The target was the delta subunit of the methyl-viologen-reducing hydrogenase from Thermosulfurimonas, or possibly one domain of it.

Target sequence: MADIKIGILCCHYTNTSDEEDFKGLPADVIMKRFPCSGHIEVADILKTFEEGAEAVLVAGCEKDSCHNISGSVRAEKRVLGARKILEEIGLSGERVRMAFVPRLDSGTFMTEVKSLFEIALNLKSKSKGDGQK

Starting antibody Fv, with heavy chain (HC) and light chain (LC) each numbered sequentially: VH: QVQLQQSGTELVMPGASVKMSCKASGYDFTIHYMHWVKQRPGQGLEWIGSIIPLLDYASHNEKFKGKATLTVDESSSTAYMQLSSLTSEDSAVYFCSRLATRSYSLDYWGQGTSVTVSS VL: DIVLTQSPAILSVSPGERVSFSCRASQNIYNELHWYQQRTNESPRLIIKYASTLESGIPSRFSGSGSGTDFTLSINSVESEDIADYYCQQSFKFLVTFGGGTKLELK

The predicted pose of the binder on its target:
Amino acid sequence: MADIKIGILCCHYTNTSDEEDFKGLPADVIMKRFPCSGHIEVADILKTFEEGAEAVLVAGCEKDSCHNISGSVRAEKRVLGARKILEEIGLSGERVRMAFVPRLDSGTFMTEVKSLFEIALNLKSKSKGDGQK
Amino acid sequence: QVQLQQSGTELVMPGASVKMSCKASGYDFTIHYMHWVKQRPGQGLEWIGSIIPLLDYASHNEKFKGKATLTVDESSSTAYMQLSSLTSEDSAVYFCSRLATRSYSLDYWGQGTSVTVSS
Amino acid sequence: DIVLTQSPAILSVSPGERVSFSCRASQNIYNELHWYQQRTNESPRLIIKYASTLESGIPSRFSGSGSGTDFTLSINSVESEDIADYYCQQSFKFLVTFGGGTKLELK
């Protein structure tokens, strides 16, 4: 059975989850950490899809608690840009999501990861019905 | 209307194997985890494992690795659990339960399959 | 593994009394805690999800509270149909665990 891959691009300060928190998840997690979510470019998102991710989460700080005040706002704009590019090539924009995760809040982070996995699972179900993707 | 219909009572000999079923209806079987739970008489609930049908991927409580085998048949929307090398400790009611995708709670349960291992 | 400790093991009450069930987690599980009711010879039934959200069809006398490691299920006026075993379950980790249960019985 083919595994699902999901990508997570996150600010180093927002992600406190370790690999034990993903144990039992039937997905390969491509984790990429950045000094600030504002360093995450559209190209980083698209490359993660090229590496086989079914869906990608961009996780940045909450707007009011960001170490870099505008970093997560910039990341959100890049997510919207990536969505447009995906849609132009016939892929669902729901494949890339933005989350604002309070610093050191592993609960919110894990909630967003679970939600991303559900999206990836649903997308895989649709393409299995089409016989390929 | 979500329903989980489990197979009937099993009376089995020690050392044998038993395979029970959980037939799902009323929802998309392929994208919901199916969980299996053990309950000995007068005891609490003990998680055995889960399987996600689309991926044919099972996870187990470490205690049940080698004891329980989880499988699915997507075409019939049916999940199966096989218990091997049965002992009196395996005499219990076994439930299947669906994991809700958004709430991550076990929102629908089968009626249970009673297994009695003769001593 | 996340251990859920339920206390007390048995609650004996008279009809109309308020009762509370405790579930303590061995680590922070945020609000990822769910409550189940199981009457004798029945399957478990989900009653509270995410610590405090009442499942559809469950009477409003049931409520849940808590976050982090300490969680409480409450029935504000016990009825005879509430006589059951009650279990907590965590979903923070993909590897599921249940509490040991609390039996509610009538005096």

All structures and binding effects described here were predicted by computation, and none was measured.

The first variant carried LC E32F, in CDR-L1, where the glutamate had formed a salt bridge with target Lys114. Predicted binding was enhanced, and the variant became the working design. The new phenylalanine packed against target Gly107, while LC Phe92 gained contact with target Ser106 and LC Phe94 with target Phe22. Glycine has no side chain, so a nonpolar group can lie close to the helix backbone there. That fit, together with the neighbours' added packing, probably outweighed the lost salt bridge.

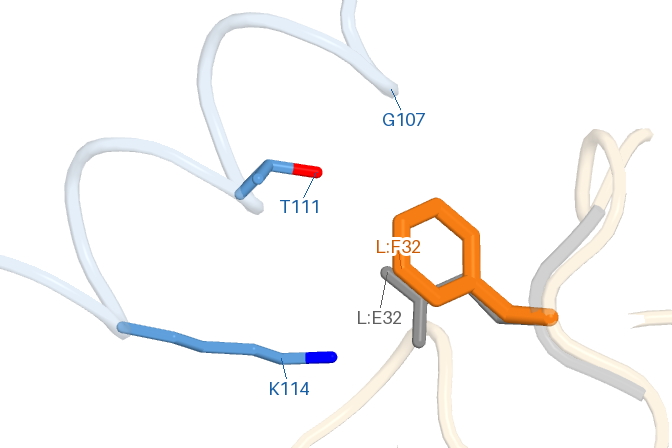
LC E32F beside target Gly107, Thr111 and Lys114, with the old side chain in gray, the new one in orange and target residues in blue. Here and below, any dashes link polar atoms that lie close in one sampled model; the description keeps to bonds found in a majority of the models.

LC F92S altered a CDR-L3 phenylalanine that rested on target Ser106 and Met110. The mutation gave a predicted affinity that was severely compromised, and Phe92 was kept. The variant could not be placed reliably on the target, so its contacts were unknown. Serine is small and polar, and presumably could not cover the surface that the ring had buried.

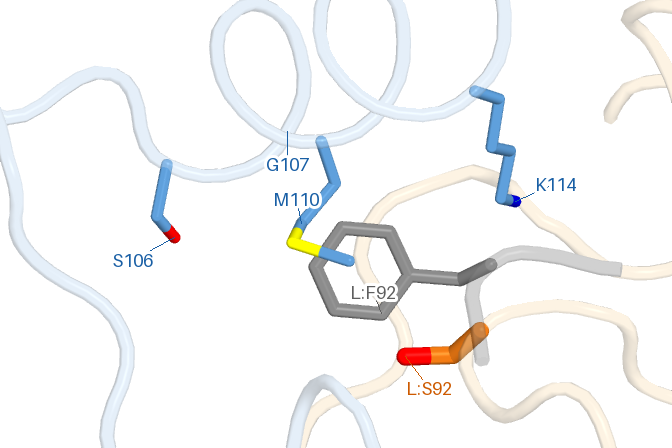
LC F92S with target Ser106, Gly107, Met110 and Lys114.

HC S105D changed a CDR-H3 serine that had no persistent contact with the target. The computed result was a gain over the working design, and the mutation was carried forward alongside LC E32F. The aspartate made no lasting contact either, so the contacts did not explain the gain. An effect on loop shape or overall charge was possible, but remained a guess.

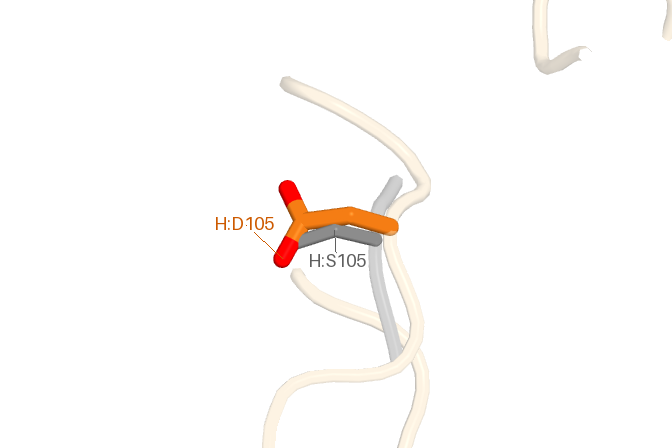
HC S105D, with no target residue near enough to be drawn.

In CDR-H1, HC Y33D replaced a tyrosine that lay against target Pro26 and Phe117. Modelled binding suffered badly, and the tyrosine stayed. No dependable bound arrangement emerged. Aromatic rings pack well against proline and phenylalanine, whereas aspartate is short and costly to strip of water. The mutation likely both removed packing and brought a charge to a nonpolar patch.

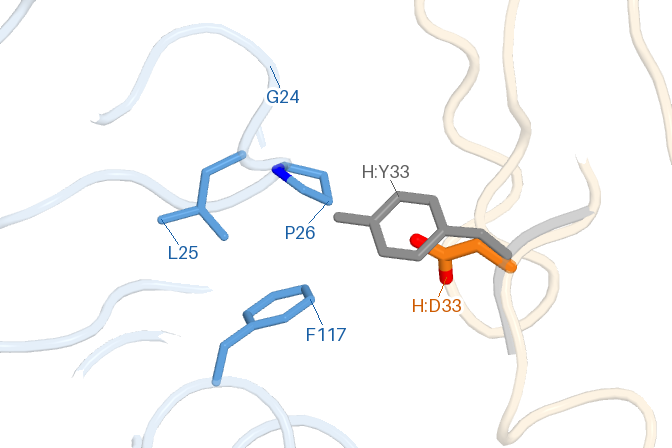
HC Y33D laid onto the earlier design's pose, with target Gly24, Leu25, Pro26 and Phe117.

LC K93G removed a CDR-L3 side chain that packed against target Asp21 and formed a salt bridge with it. Binding was predicted to be enhanced, and this mutation joined the working design. Gly93 made a hydrogen bond to target Lys114 through its backbone. Glycine can adopt backbone angles that are difficult for other residues, which may have let the loop turn toward that lysine. As at LC position 32, a salt bridge had proved dispensable in the model.

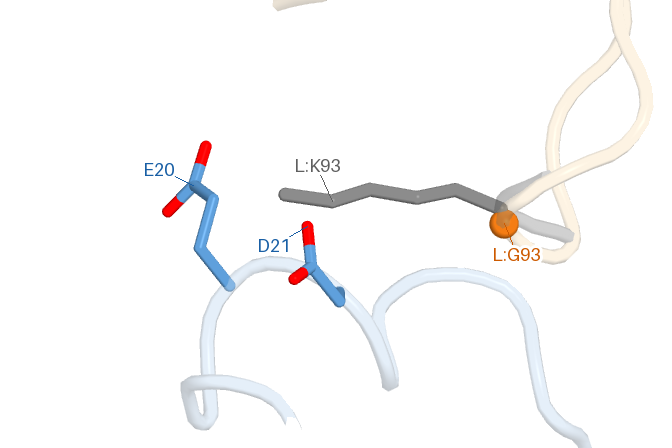
LC K93G near target Glu20 and Asp21.

LC F94N changed the adjacent phenylalanine, which touched target Phe22, Gly24, Leu25, Met110 and Lys114. Expected affinity fell sharply, and the mutation was not adopted. The prediction did not settle on a trustworthy complex. The ring had bridged the target's loop at Gly24 and Leu25 and its helix at Met110 and Lys114. A smaller, polar amide probably could not fill this largely nonpolar space.

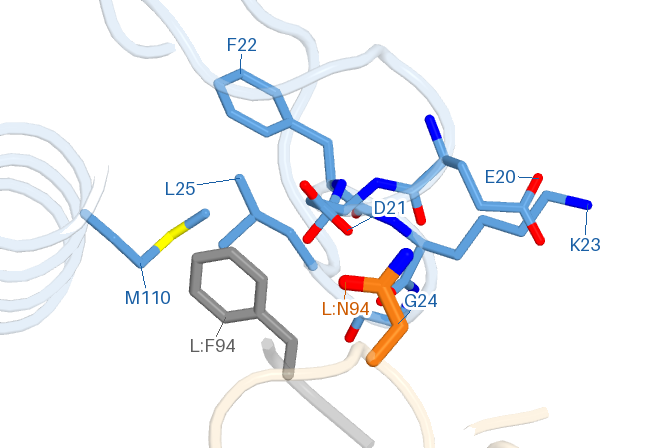
LC F94N superimposed on the earlier design's pose, with target Glu20 through Leu25 and Met110.

HC L55N, in CDR-H2, replaced a leucine in contact with target Ile4, Pro26, Leu121 and Lys124. The predicted result was a large loss relative to the working design, which kept its leucine. The variant's position on the target was too uncertain to interpret. Asparagine is close to leucine in size, so polarity was the likelier problem: an amide buried among hydrocarbon side chains gives up its hydrogen bonds to water and finds few replacements.

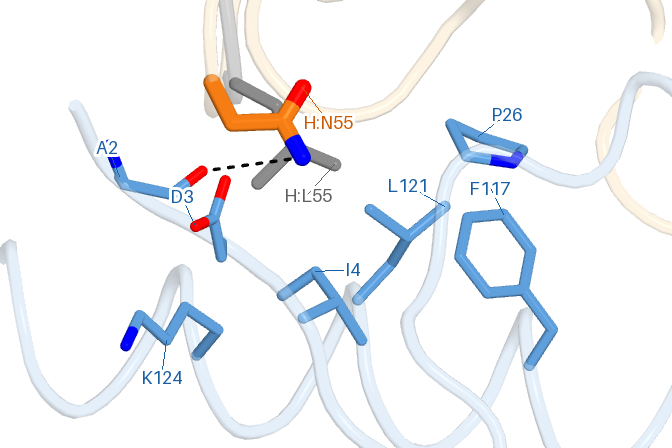
HC L55N among target Ala2, Asp3, Ile4, Pro26, Phe117, Leu121 and Lys124.

LC G93Q put a side chain on the glycine whose backbone bonded to target Lys114. Predicted binding suffered, and Gly93 was retained. The glutamine formed a hydrogen bond with the backbone of target Glu20 instead, and LC Phe94 gained a backbone-to-backbone bond with target Lys23. However, HC Tyr33 lost its packing on target Phe117, and HC Arg102 its packing on target Glu118. A local gain thus seemed to have shifted the binder at the heavy chain's expense. With both lysine and glutamine faring worse than glycine, this position appeared to favor flexibility or a lack of bulk.

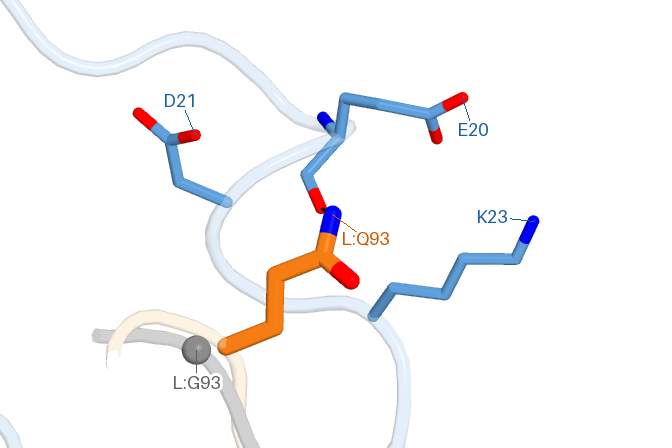
LC G93Q with target Glu20, Asp21 and Lys23.

LC L95M altered a CDR-L3 leucine lying against target Lys23 and Gly24. Computed binding was essentially unaffected, and the working design stayed as it was. Methionine touched the same two residues, suggesting that a nonpolar side chain of similar size could do the same job regardless of branching.

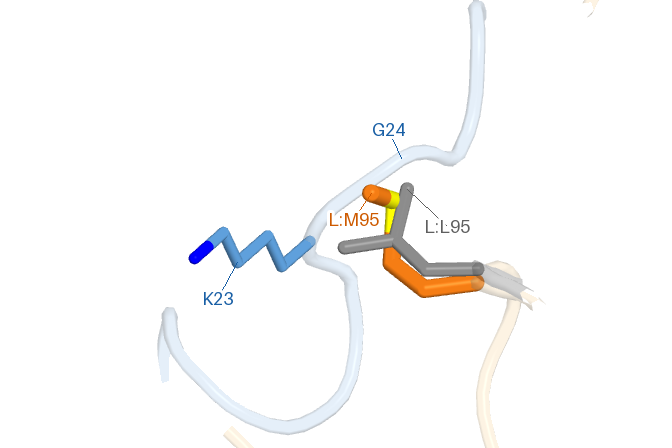
LC L95M next to target Lys23 and Gly24.

LC F32L exchanged the phenylalanine over target Gly107 for an aliphatic residue. Predicted affinity was conserved, and Phe32 remained in the working design. Leucine also packed on Gly107. Elsewhere, HC Leu55 gained contact with target Phe117 and LC Tyr30 with target Asp105, while HC Arg102 lost its packing on target Glu118. Since leucine matched phenylalanine, which had outperformed glutamate, nonpolar character probably mattered more here than an aromatic ring.

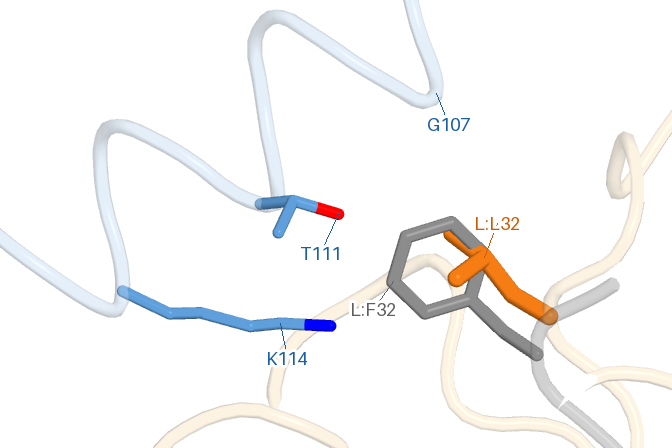
LC F32L with target Gly107, Thr111 and Lys114.

HC L54D changed a CDR-H2 leucine that sat along the target helix at Leu121, Lys124 and Ser125. The modelled result was a heavy loss against the working design, so Leu54 was kept. No reliable binding geometry was found. Although aspartate might seem a natural partner for Lys124, much of a lysine side chain is hydrocarbon. The leucine had probably been using that stem and Leu121 as a greasy surface, which a carboxylate would suit poorly.

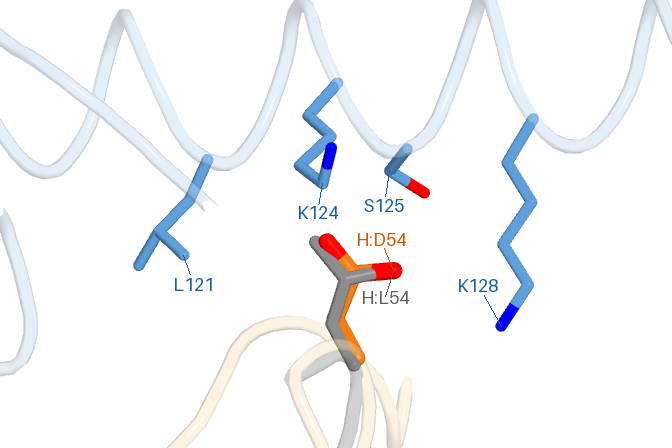
HC L54D overlaid on the earlier design's pose, with target Leu121, Lys124, Ser125 and Lys128.

HC D28P replaced a CDR-H1 aspartate that only grazed target Ser125. Predicted binding was about the same, and the mutation was not carried forward. Proline had no consistent contact with the target. The position apparently lay far enough toward the rim that neither removing a charge nor restricting the backbone mattered much.

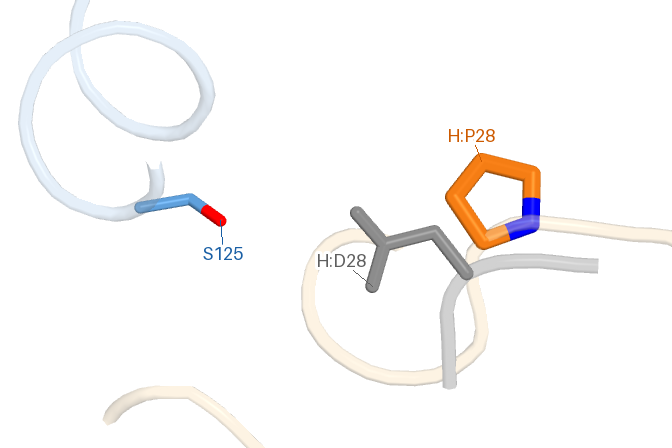
HC D28P and target Ser125.

LC L95R put a positive charge in place of the leucine contacting target Lys23 and Gly24. Expected binding was largely unchanged, and the leucine stayed. Arginine packed on Lys23 but no longer on Gly24, and LC Phe94 picked up target Val113. The long arginine stem may have supplied enough packing while its charged tip remained in water. Together with the methionine variant, this suggested a tolerant, partly exposed position.

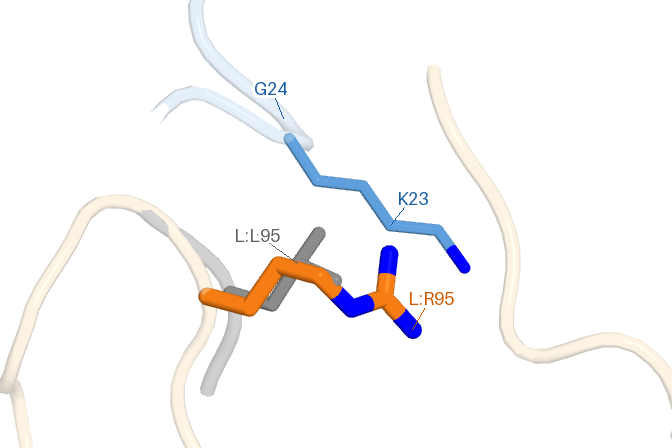
LC L95R alongside target Lys23 and Gly24.

LC Y30L changed a CDR-L1 tyrosine that packed on target Ser106 and Gly107 and made a hydrogen bond to the Ser106 backbone. Predicted affinity was compromised, and Tyr30 was retained. Leucine only brushed those two residues, and LC Phe92 lost its packing on Ser106 as well. The shorter side chain lacked both the ring's reach and a hydroxyl, and this variant could not distinguish which mattered more.

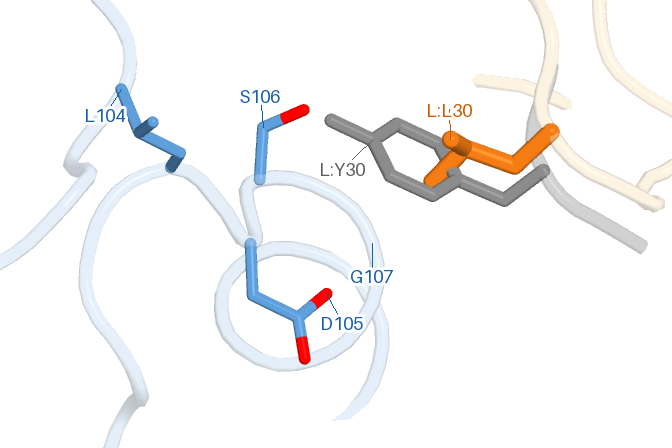
LC Y30L with target Leu104, Asp105, Ser106 and Gly107.

The best design overall carried LC E32F + HC S105D + LC K93G. Its predicted binding was far better than that of the starting antibody, although the modelled interface was only moderately certain.

Final sequence: VH: QVQLQQSGTELVMPGASVKMSCKASGYDFTIHYMHWVKQRPGQGLEWIGSIIPLLDYASHNEKFKGKATLTVDESSSTAYMQLSSLTSEDSAVYFCSRLATRSYDLDYWGQGTSVTVSS VL: DIVLTQSPAILSVSPGERVSFSCRASQNIYNFLHWYQQRTNESPRLIIKYASTLESGIPSRFSGSGSGTDFTLSINSVESEDIADYYCQQSFGFLVTFGGGTKLELK

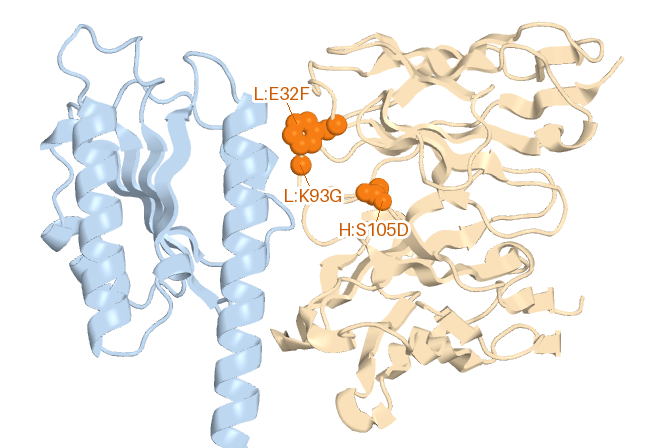
The whole final complex, with the target in pale blue, the binder in pale orange and the side chains that differ from the start as orange spheres.

Taken together, the predictions favored nonpolar coverage of the target's Ser106 to Ser125 helical stretch and the neighbouring loop at Gly24 to Pro26. On the heavy chain, that meant an aromatic Tyr33 against target Pro26 and Phe117, and hydrophobic Leu54 and Leu55 around target Leu121 and Lys124. On the light chain, it meant large rings at Phe92 and Phe94, tyrosine at position 30 by target Ser106, and phenylalanine or leucine at position 32 over target Gly107.

Among polar features, the predictions favored glycine at LC position 93, whose backbone joined those of LC Ser91 and Phe92 in bonding to target Lys114, and aspartate at HC position 105, for reasons that stayed unclear. The final model also paired HC Arg102 with target Glu118 and HC Glu74 with target Lys128, though neither was tested by mutation. HC position 28 and LC position 95 tolerated the changes tried. What the predictions most disfavored was a small polar or acidic residue at HC positions 33, 54 or 55, or at LC positions 92 or 94, even where a target lysine lay close by.